# A nanobody against ribosomal protein eS24

The target is small ribosomal subunit protein eS24 from a Candidatus Woesearchaeota archaeon.

Target sequence: MELTITGQKENALLQRKDVTATLSFDKATPSNAEVAKALAAKLSTSEDTIVVKRIEGGFGTTSAKVHALVYASAEQKLRIEPKKKAKKVEGAPAPAAK

Starting nanobody, numbered sequentially along the chain: QVQLQESGGGLVQPGGSLRLSCAASGDISSNYIMGWYRQAPGHQRELVAVKLRNGDSLYTESVKGRFTISRDNARKMVYLQMNSLKPEDTAVYYCNAEDASYYYGYYDYYDYWGQGTQVTVSS

The two are predicted to dock like this:
């Protein structure tokens, strides 16, 4: 897996960056966790400051576009993002788009 | 699925006031972060005010004390009260809903945007 940062946009009010990157891979699309680890290494920050919003890859492709948020600190991420103990929403299945 | 519709923009003199409204279709819960962004010609869109999940409001420095964000979940409305308007507040104002839920060890993340409402502050 190879990751290249293509853009960063600062959001000072939320103390985070909107990061875009391209991802090249030779097997299956990497998981959000694998991408977060690669982003942390590239940006010299901790995985716990990162949220992977979306990995946009076409079916049958070996590249994808990554959209992520990188917070100034893990504390700020916890302030903004939903808590890990958030209730499951009843009747909120997300069937695959057809 | 959420659709957002802004209203309440217009032409106003410096020192005047406007109240922007954002009507949401669908269910807006306390899990959504609701915010107002603005974009002036030739500038990037900037976050102006945000209502966090815990109910806290944050404002960019240029509007603190003049703008107030509020939400009414029962009516599915978000408001931006803009007082003491200045020419530099002239922009298209966009309502935004950020939906991020934690499922099965990862985030399920969506943004929703309105079409925008023009605010013009000119003498």
């Amino acid at each position: 897996m190879e990751l290249t940062i293509t853009g960063q946009k600062e959001n000072a009010l939320l103390q985070r960056k909107d990061v875009t990157a391209t991802l090249s891979f030779d097997k299956a699309t990497p998981s959000n966790a694998e991408v977060a680890k690669a982003l942390a290494a590239k940006l010299s920050t901790s995985e716990d400051t990162i949220v992977v919003k979306r990995i946009e890859g076409g079916f049958g492709t070996t590249s994808a576009k990554v959209h992520a948020l990188v917070y100034a600190s893990a504390e700020q991420k916890l302030r903004i993002e939903p808590k890990k103990k958030a209730k499951k929403v009843e009747g909120a299945p997300a069937p695959a788009a057809k | 699925q959420v659709q957002l519709q802004e209203s309440g923009g217009g032409l106003v003199q410096p020192g005047g006031s406007l109240r922007l409204s954002c009507a949401a279709s669908g269910d807006i819960s306390s899990n959504y972060i609701m915010g107002w962004y603005r974009q002036a010609p030739g500038h990037q869109r900037e976050l102006v005010a945000v209502k966090l999940r815990n109910g806290d409001s944050l404002y960019t420095e240029s509007v603190k004390g003049r703008f107030t964000i509020s939400r009414d979940n029962a009516r599915k409305m978000v408001y931006l009260q803009m007082n003491s308007l200045k020419p530099e507040d002239t922009a298209v104002y966009y309502c935004n809903a950020e939906d991020a839920s934690y499922y099965y060890g990862y985030y399920d993340y969506y943004d929703y945007w309105g079409q925008g409402t023009q605010v013009t502050v000119s003498s």

Every structure here was computed, and every verdict on binding came from a predicted score for the interface rather than a measurement.

## CDR2 and the target's helices

We began with Leu52→Lys in the binder's CDR2, where the leucine rested against target Ile80. Predicted affinity decreased sharply, and the model could not place the binder with confidence. Lysine probably suited this spot poorly because it brought a positive charge to a hydrophobic contact, next to target Arg79.

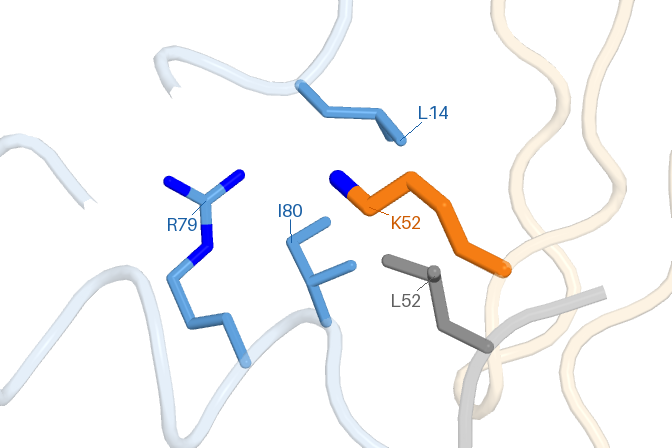
Leu52→Lys is shown near target Leu14, Arg79 and Ile80, with the old side chain gray, the new one orange and target residues blue. Here and below, any dashes link polar atoms that lie close in one sampled model; only those that persist from model to model count as bonds in the text.

Next came Leu58→Val + Tyr103→Ser + Asp111→Ala. Leu58 in CDR2 lay against target Leu13 and Arg79; in CDR3, Tyr103 had no lasting contact and Asp111 formed a salt bridge with target Lys53. This variant ranked far lower, again without a reliable pose. Lost packing or the lost charge pair could have contributed, but the changes could not be separated.

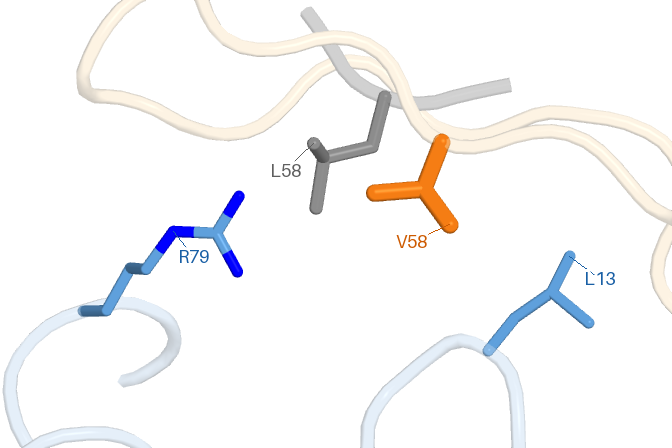
Leu58→Val is shown with target Leu13 and Arg79.

## CDR3 and the target's strands

Tyr106→Ile replaced a CDR3 ring that only grazed target Asn32. The variant was superior by the score and became the working design. Ile106 had no persistent contact, but binder Tyr102 reached target Lys83 and binder Tyr107 gained a hydrogen bond to target Glu81. Meanwhile, binder Ile33 lost target Ile80, and the Asp111 salt bridge disappeared. The benefit was presumably indirect, through the way the loop settled.

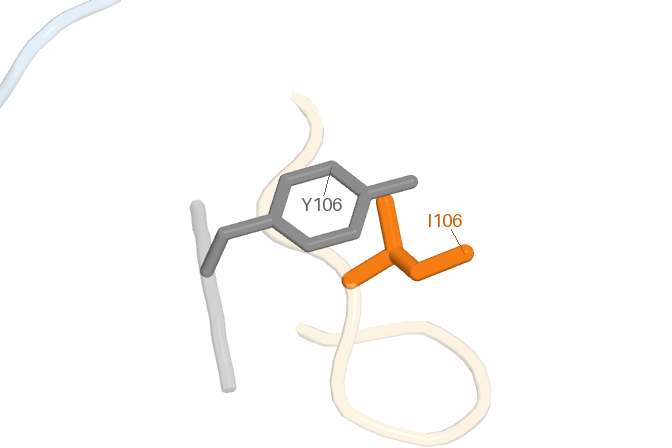
Tyr106→Ile is shown with the old binder laid onto the new pose and no target residue near enough to draw.

Farther along CDR3, Tyr109→His altered a ring that leaned on target Lys53. The change was expected to hurt and was dropped. Histidine kept Lys53 and also touched target Leu69, so the contacts did not explain the decline.

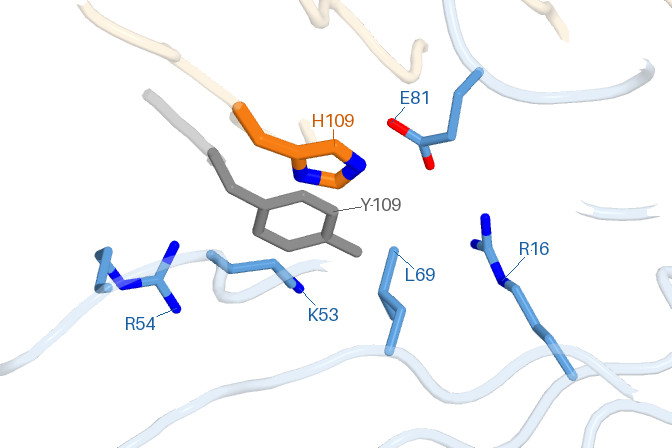
Tyr109→His is shown among target Arg16, Lys53, Arg54, Leu69 and Glu81.

The following variant was Leu58→Arg + Tyr104→Ser + Tyr109→His. In the working design, Leu58 touched target Leu13, Tyr104 had no stable partner, and Tyr109 touched target Lys53. The combination was far inferior by the score.

Arg58 kept Leu13 but sat near the like charge of target Arg79, Ser104 found no partner, and His109 met target Lys53 and Leu69. The binder moved, gaining contacts with target Leu13, Leu14 and Ile80 while CDR3 lost its packing against target Glu81 and Lys83. That repositioning may have been costly, though no single change could be blamed.

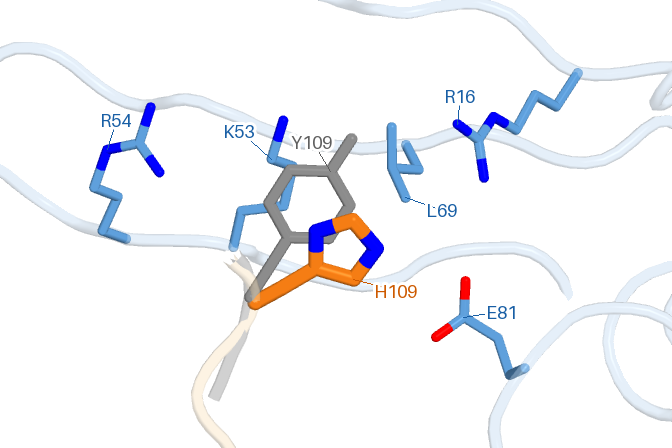
Tyr109→His is shown in this combination with target Arg16, Lys53, Arg54, Leu69 and Glu81.

Then we had Asp99→Tyr + Ile106→Tyr + Tyr109→His, all in CDR3. Of the old residues, only Tyr109 held a contact, with target Lys53. Predicted affinity increased, and this became the working design, with the original tyrosine back at 106.

His109 still touched Lys53, and neither new tyrosine engaged the target consistently, leaving the gain unexplained by contacts. Histidine alone had ranked lower, so its effect may depend on the rest of the loop.

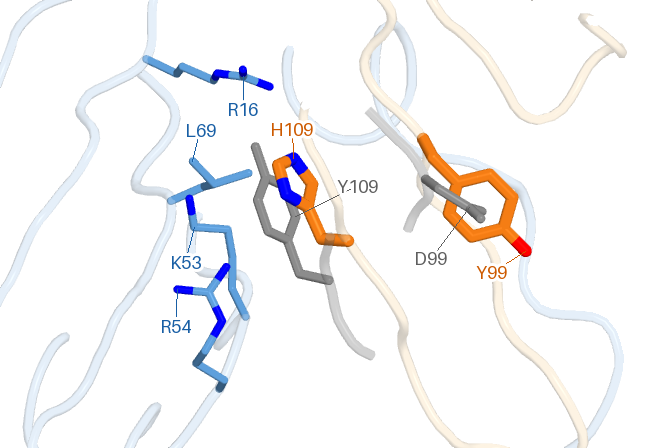
Tyr109→His and Asp99→Tyr are shown with target Arg16, Lys53, Arg54 and Leu69.

## CDR1 and CDR2 around the hydrophobic patch

In CDR1, Ile33→Met changed a side chain that was once again touching target Ile80. It ranked higher and was carried into the working design. Methionine kept Ile80 and added target Leu14. Its longer, flexible, nonpolar chain probably let it span both hydrophobic residues.

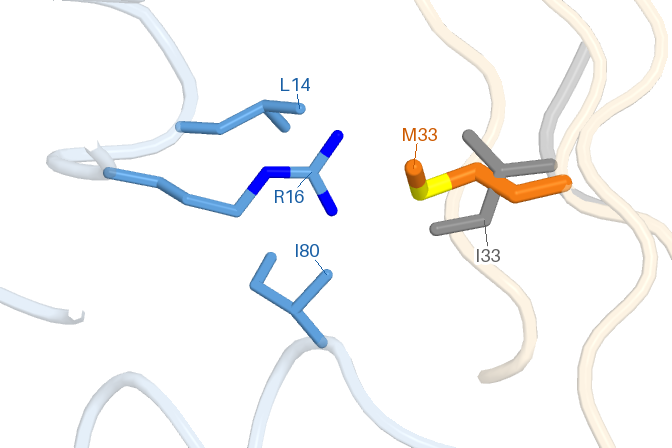
Ile33→Met is shown with target Leu14, Arg16 and Ile80.

Leu58→Arg was now tried alone, replacing the leucine beside target Leu13. Predicted affinity stayed about level, so leucine remained. Arginine preserved the packing and hydrogen-bonded to target Gln76 and the Leu13 backbone, while binder Tyr107 reached target Lys53. However, Arg58 lay near target Arg79, which lost its contact with binder Leu52 and its salt bridge with binder Asp56. Gains and losses plausibly cancelled.

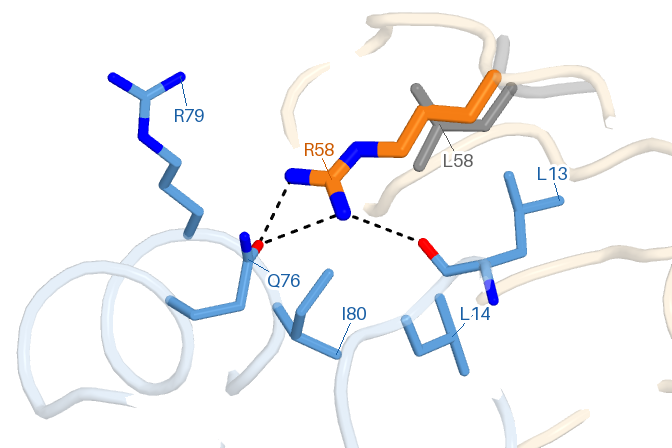
Leu58→Arg is shown with target Leu13, Leu14, Gln76, Arg79 and Ile80.

Next door, Ser57→Thr modified a CDR2 residue with no regular target contact. The rank hardly moved, and serine stayed. Threonine found no partner either, which likely made its extra methyl group irrelevant.

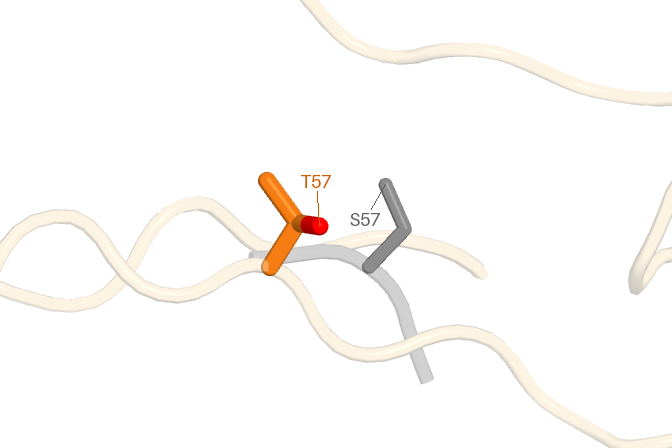
Ser57→Thr is shown with no target residue close enough to draw.

Asn54→Gly + Leu58→Ala + His109→Tyr spanned CDR2 and CDR3. Asn54 brushed target Arg79, Leu58 met target Leu13, and His109 met target Lys53. This variant proved inferior by the score.

Gly54 lost contact, Ala58 only skimmed Leu13 and Arg79, and the binder's Asp56 salt bridge went. Tyr109 touched target Val51, Lys53 and Leu69 and hydrogen-bonded to target Glu81. Binder Tyr107 lost its own bond to Glu81 but reached target Pro82. Trimming CDR2 may have outweighed the added CDR3 contacts, though the individual effects were unresolved.

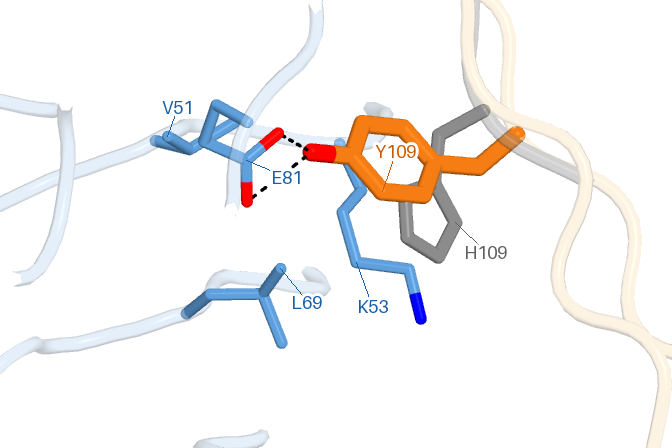
His109→Tyr is shown with target Val51, Lys53, Leu69 and Glu81.

## CDR3 along the target's C-terminal loop

Tyr104→Ser removed a CDR3 ring that had no consistent partner. The variant was comparable by the score and was not adopted. Serine was also unengaged, though the binder sat differently, with its Tyr99 meeting target Ala92 and Pro93 and its Tyr110 meeting target Pro95. These tail contacts brought no apparent net benefit.

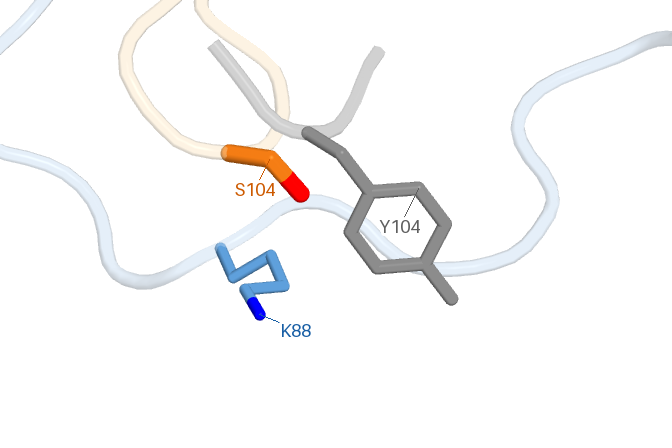
Tyr104→Ser is shown near target Lys88.

With Ser101→Gly, we changed a CDR3 residue that lightly touched target Pro82. This was expected neither to help nor to hurt, and serine was retained. Glycine kept the faint contact, and binder Tyr102 picked up target Lys83. The serine hydroxyl seemed dispensable.

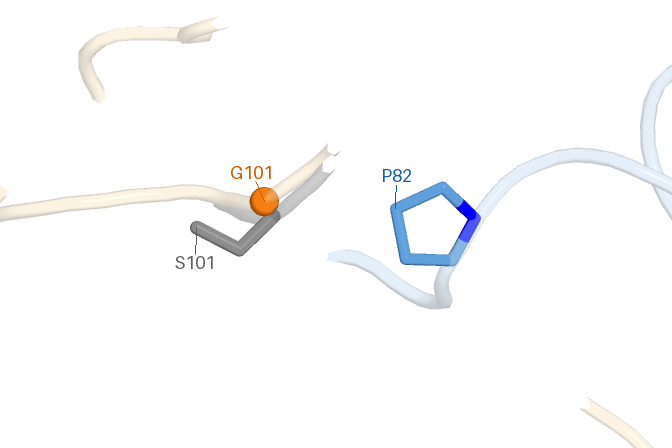
Ser101→Gly is shown beside target Pro82.

Its neighbour was the site of Tyr102→Ile, where the ring lay against target Pro82 and Lys84. Predicted affinity was essentially unchanged, leaving the working design as it was. Isoleucine held both contacts and made a backbone-to-backbone hydrogen bond with target Lys85. Nonpolar bulk, aromatic or not, appeared sufficient here.

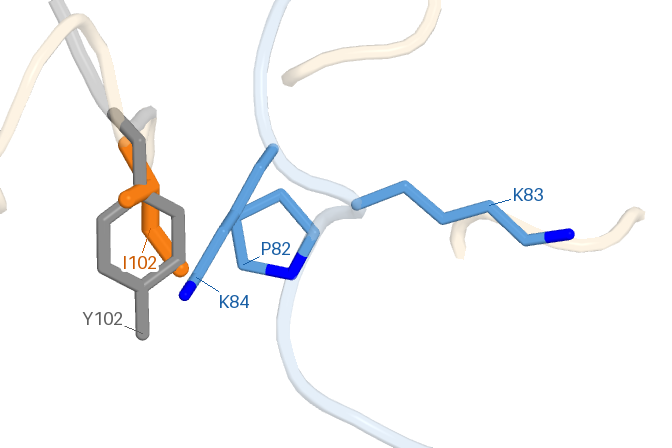
Tyr102→Ile is shown with target Pro82, Lys83 and Lys84.

Ala100→Phe enlarged a CDR3 side chain that sat against target Pro82. The variant ranked much lower. Phenylalanine touched target Ile80, Glu81 and Pro82, binder Arg53 gained a hydrogen bond to the Glu81 backbone, and binder Glu98 no longer lay near that like charge. These contacts looked favorable and did not account for the drop; possibly the ring crowded a space suited to a methyl group.

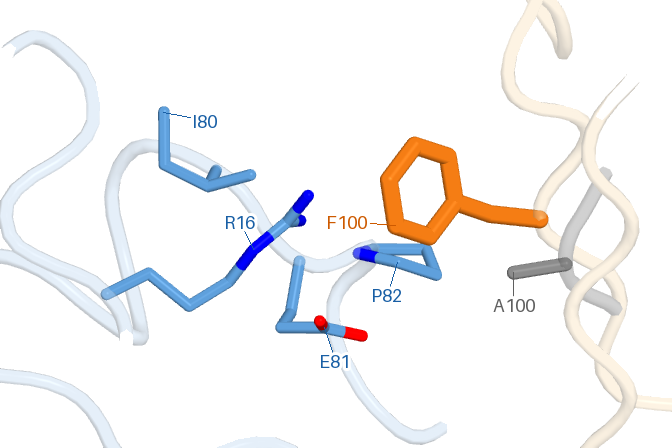
Ala100→Phe is shown with target Arg16, Ile80, Glu81 and Pro82.

## CDR2 and its surroundings

In Leu58→Arg + Tyr103→Asp + Asp108→Glu, the leucine had touched target Leu13, while neither CDR3 residue had a lasting contact. The variant ranked about even and was set aside. Arg58 repeated its trade, hydrogen-bonding to target Leu13 and Gln76 while binder Leu52 and Asp56 lost target Arg79. Asp103 touched target Lys85, and Glu108 remained free. Since arginine alone had been neutral, the CDR3 pair apparently added little.

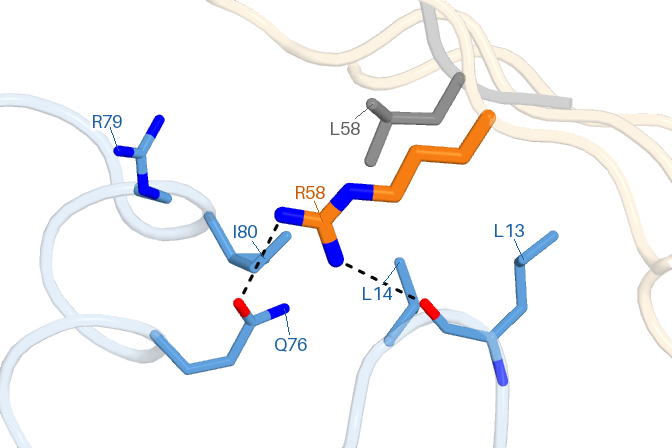
Leu58→Arg is shown in this combination with target Leu13, Leu14, Gln76, Arg79 and Ile80.

Leu52→Ile revisited the CDR2 residue that now contacted both target Arg79 and Ile80. The score could scarcely tell the two apart, and leucine stayed. Isoleucine preserved both contacts, and binder Tyr107 gained target Lys53. Together with the lysine result, this suggested that hydrophobic character mattered more than exact branching.

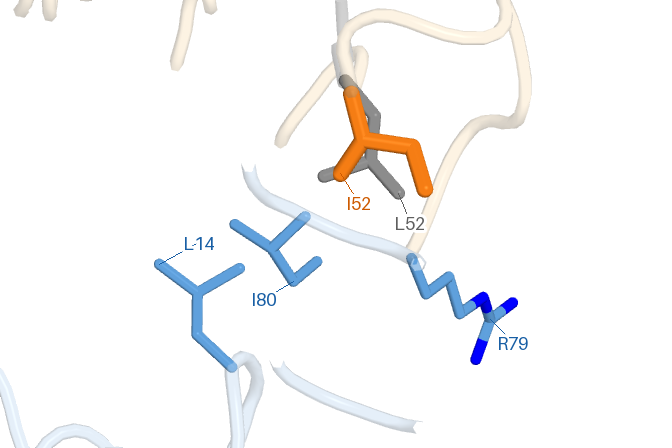
Leu52→Ile is shown with target Leu14, Arg79 and Ile80.

At the start of CDR2, Val50→Asn replaced a residue in light contact with target Leu13 and Leu14. Predicted affinity decreased. Asparagine still grazed both, but the binder's framework Leu47 lost target Asn11 and Leu14, although binder Tyr107 gained target Lys53. A polar amide probably unsettled the packing around this hydrophobic patch.

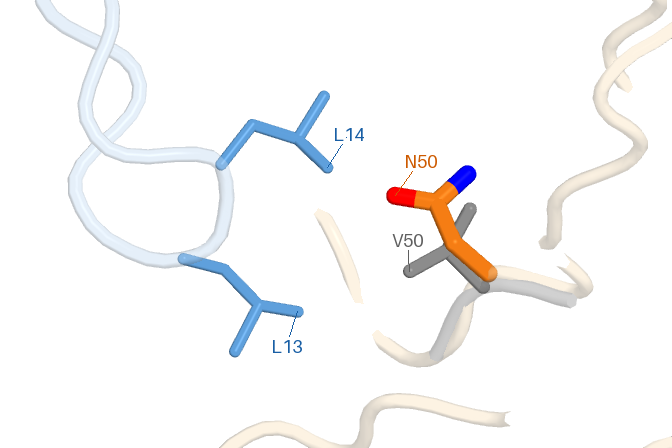
Val50→Asn is shown beside target Leu13 and Leu14.

Tyr59→Phe removed the hydroxyl from a CDR2 ring that just reached target Leu13. The variant ranked much the same and was not kept. Phenylalanine made the same marginal contact, suggesting that the hydroxyl contributed little.

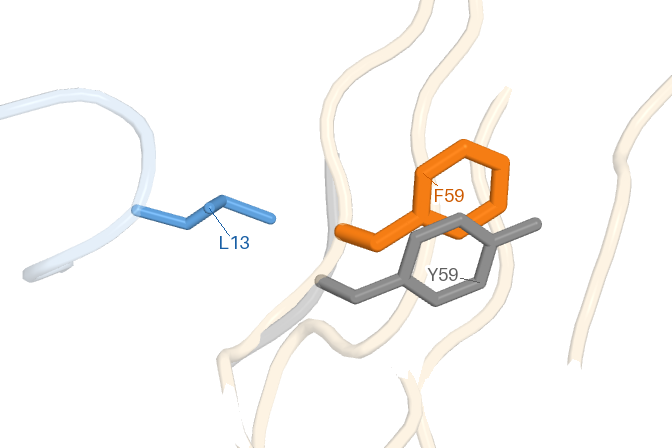
Tyr59→Phe is shown near target Leu13.

## The interface as a whole

The best design overall carried Ile33→Met + Asp99→Tyr + Tyr109→His. It ranked far higher than the starting nanobody, and its interface was predicted with confidence.

Final sequence: QVQLQESGGGLVQPGGSLRLSCAASGDISSNYMMGWYRQAPGHQRELVAVKLRNGDSLYTESVKGRFTISRDNARKMVYLQMNSLKPEDTAVYYCNAEYASYYYGYYDHYDYWGQGTQVTVSS

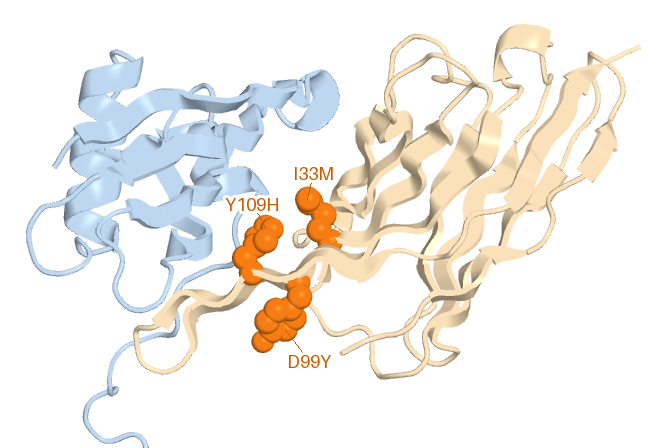
The final complex is shown with the target pale blue, the binder pale orange and side chains differing from the start as orange spheres.

So what did this target want? The predictions favored nonpolar side chains over its Leu13, Leu14 and Ile80: methionine at binder position 33, leucine or isoleucine at 52, and valine at 50 beside framework Leu47. Position 58 accepted leucine or, in the later background, arginine; smaller residues there appeared only in lower-ranking combinations.

Polar contacts surrounded that patch in the model. Binder Asp56 paired with target Arg79, binder Glu98 paired with target Arg16, and binder Arg53 and Tyr107 hydrogen-bonded to the target's Ile80 backbone and Glu81, respectively. None of these four was changed, so their importance remained an inference.

Against target Pro82, the predictions favored small alanine at binder position 100, with tyrosine or isoleucine at 102. Binder His109, facing target Lys53, was favored only together with Tyr99 and Tyr106. The predictions argued against a positive charge at 52, a polar amide at 50 and a large ring at 100, and against assuming that more contacts meant a better design.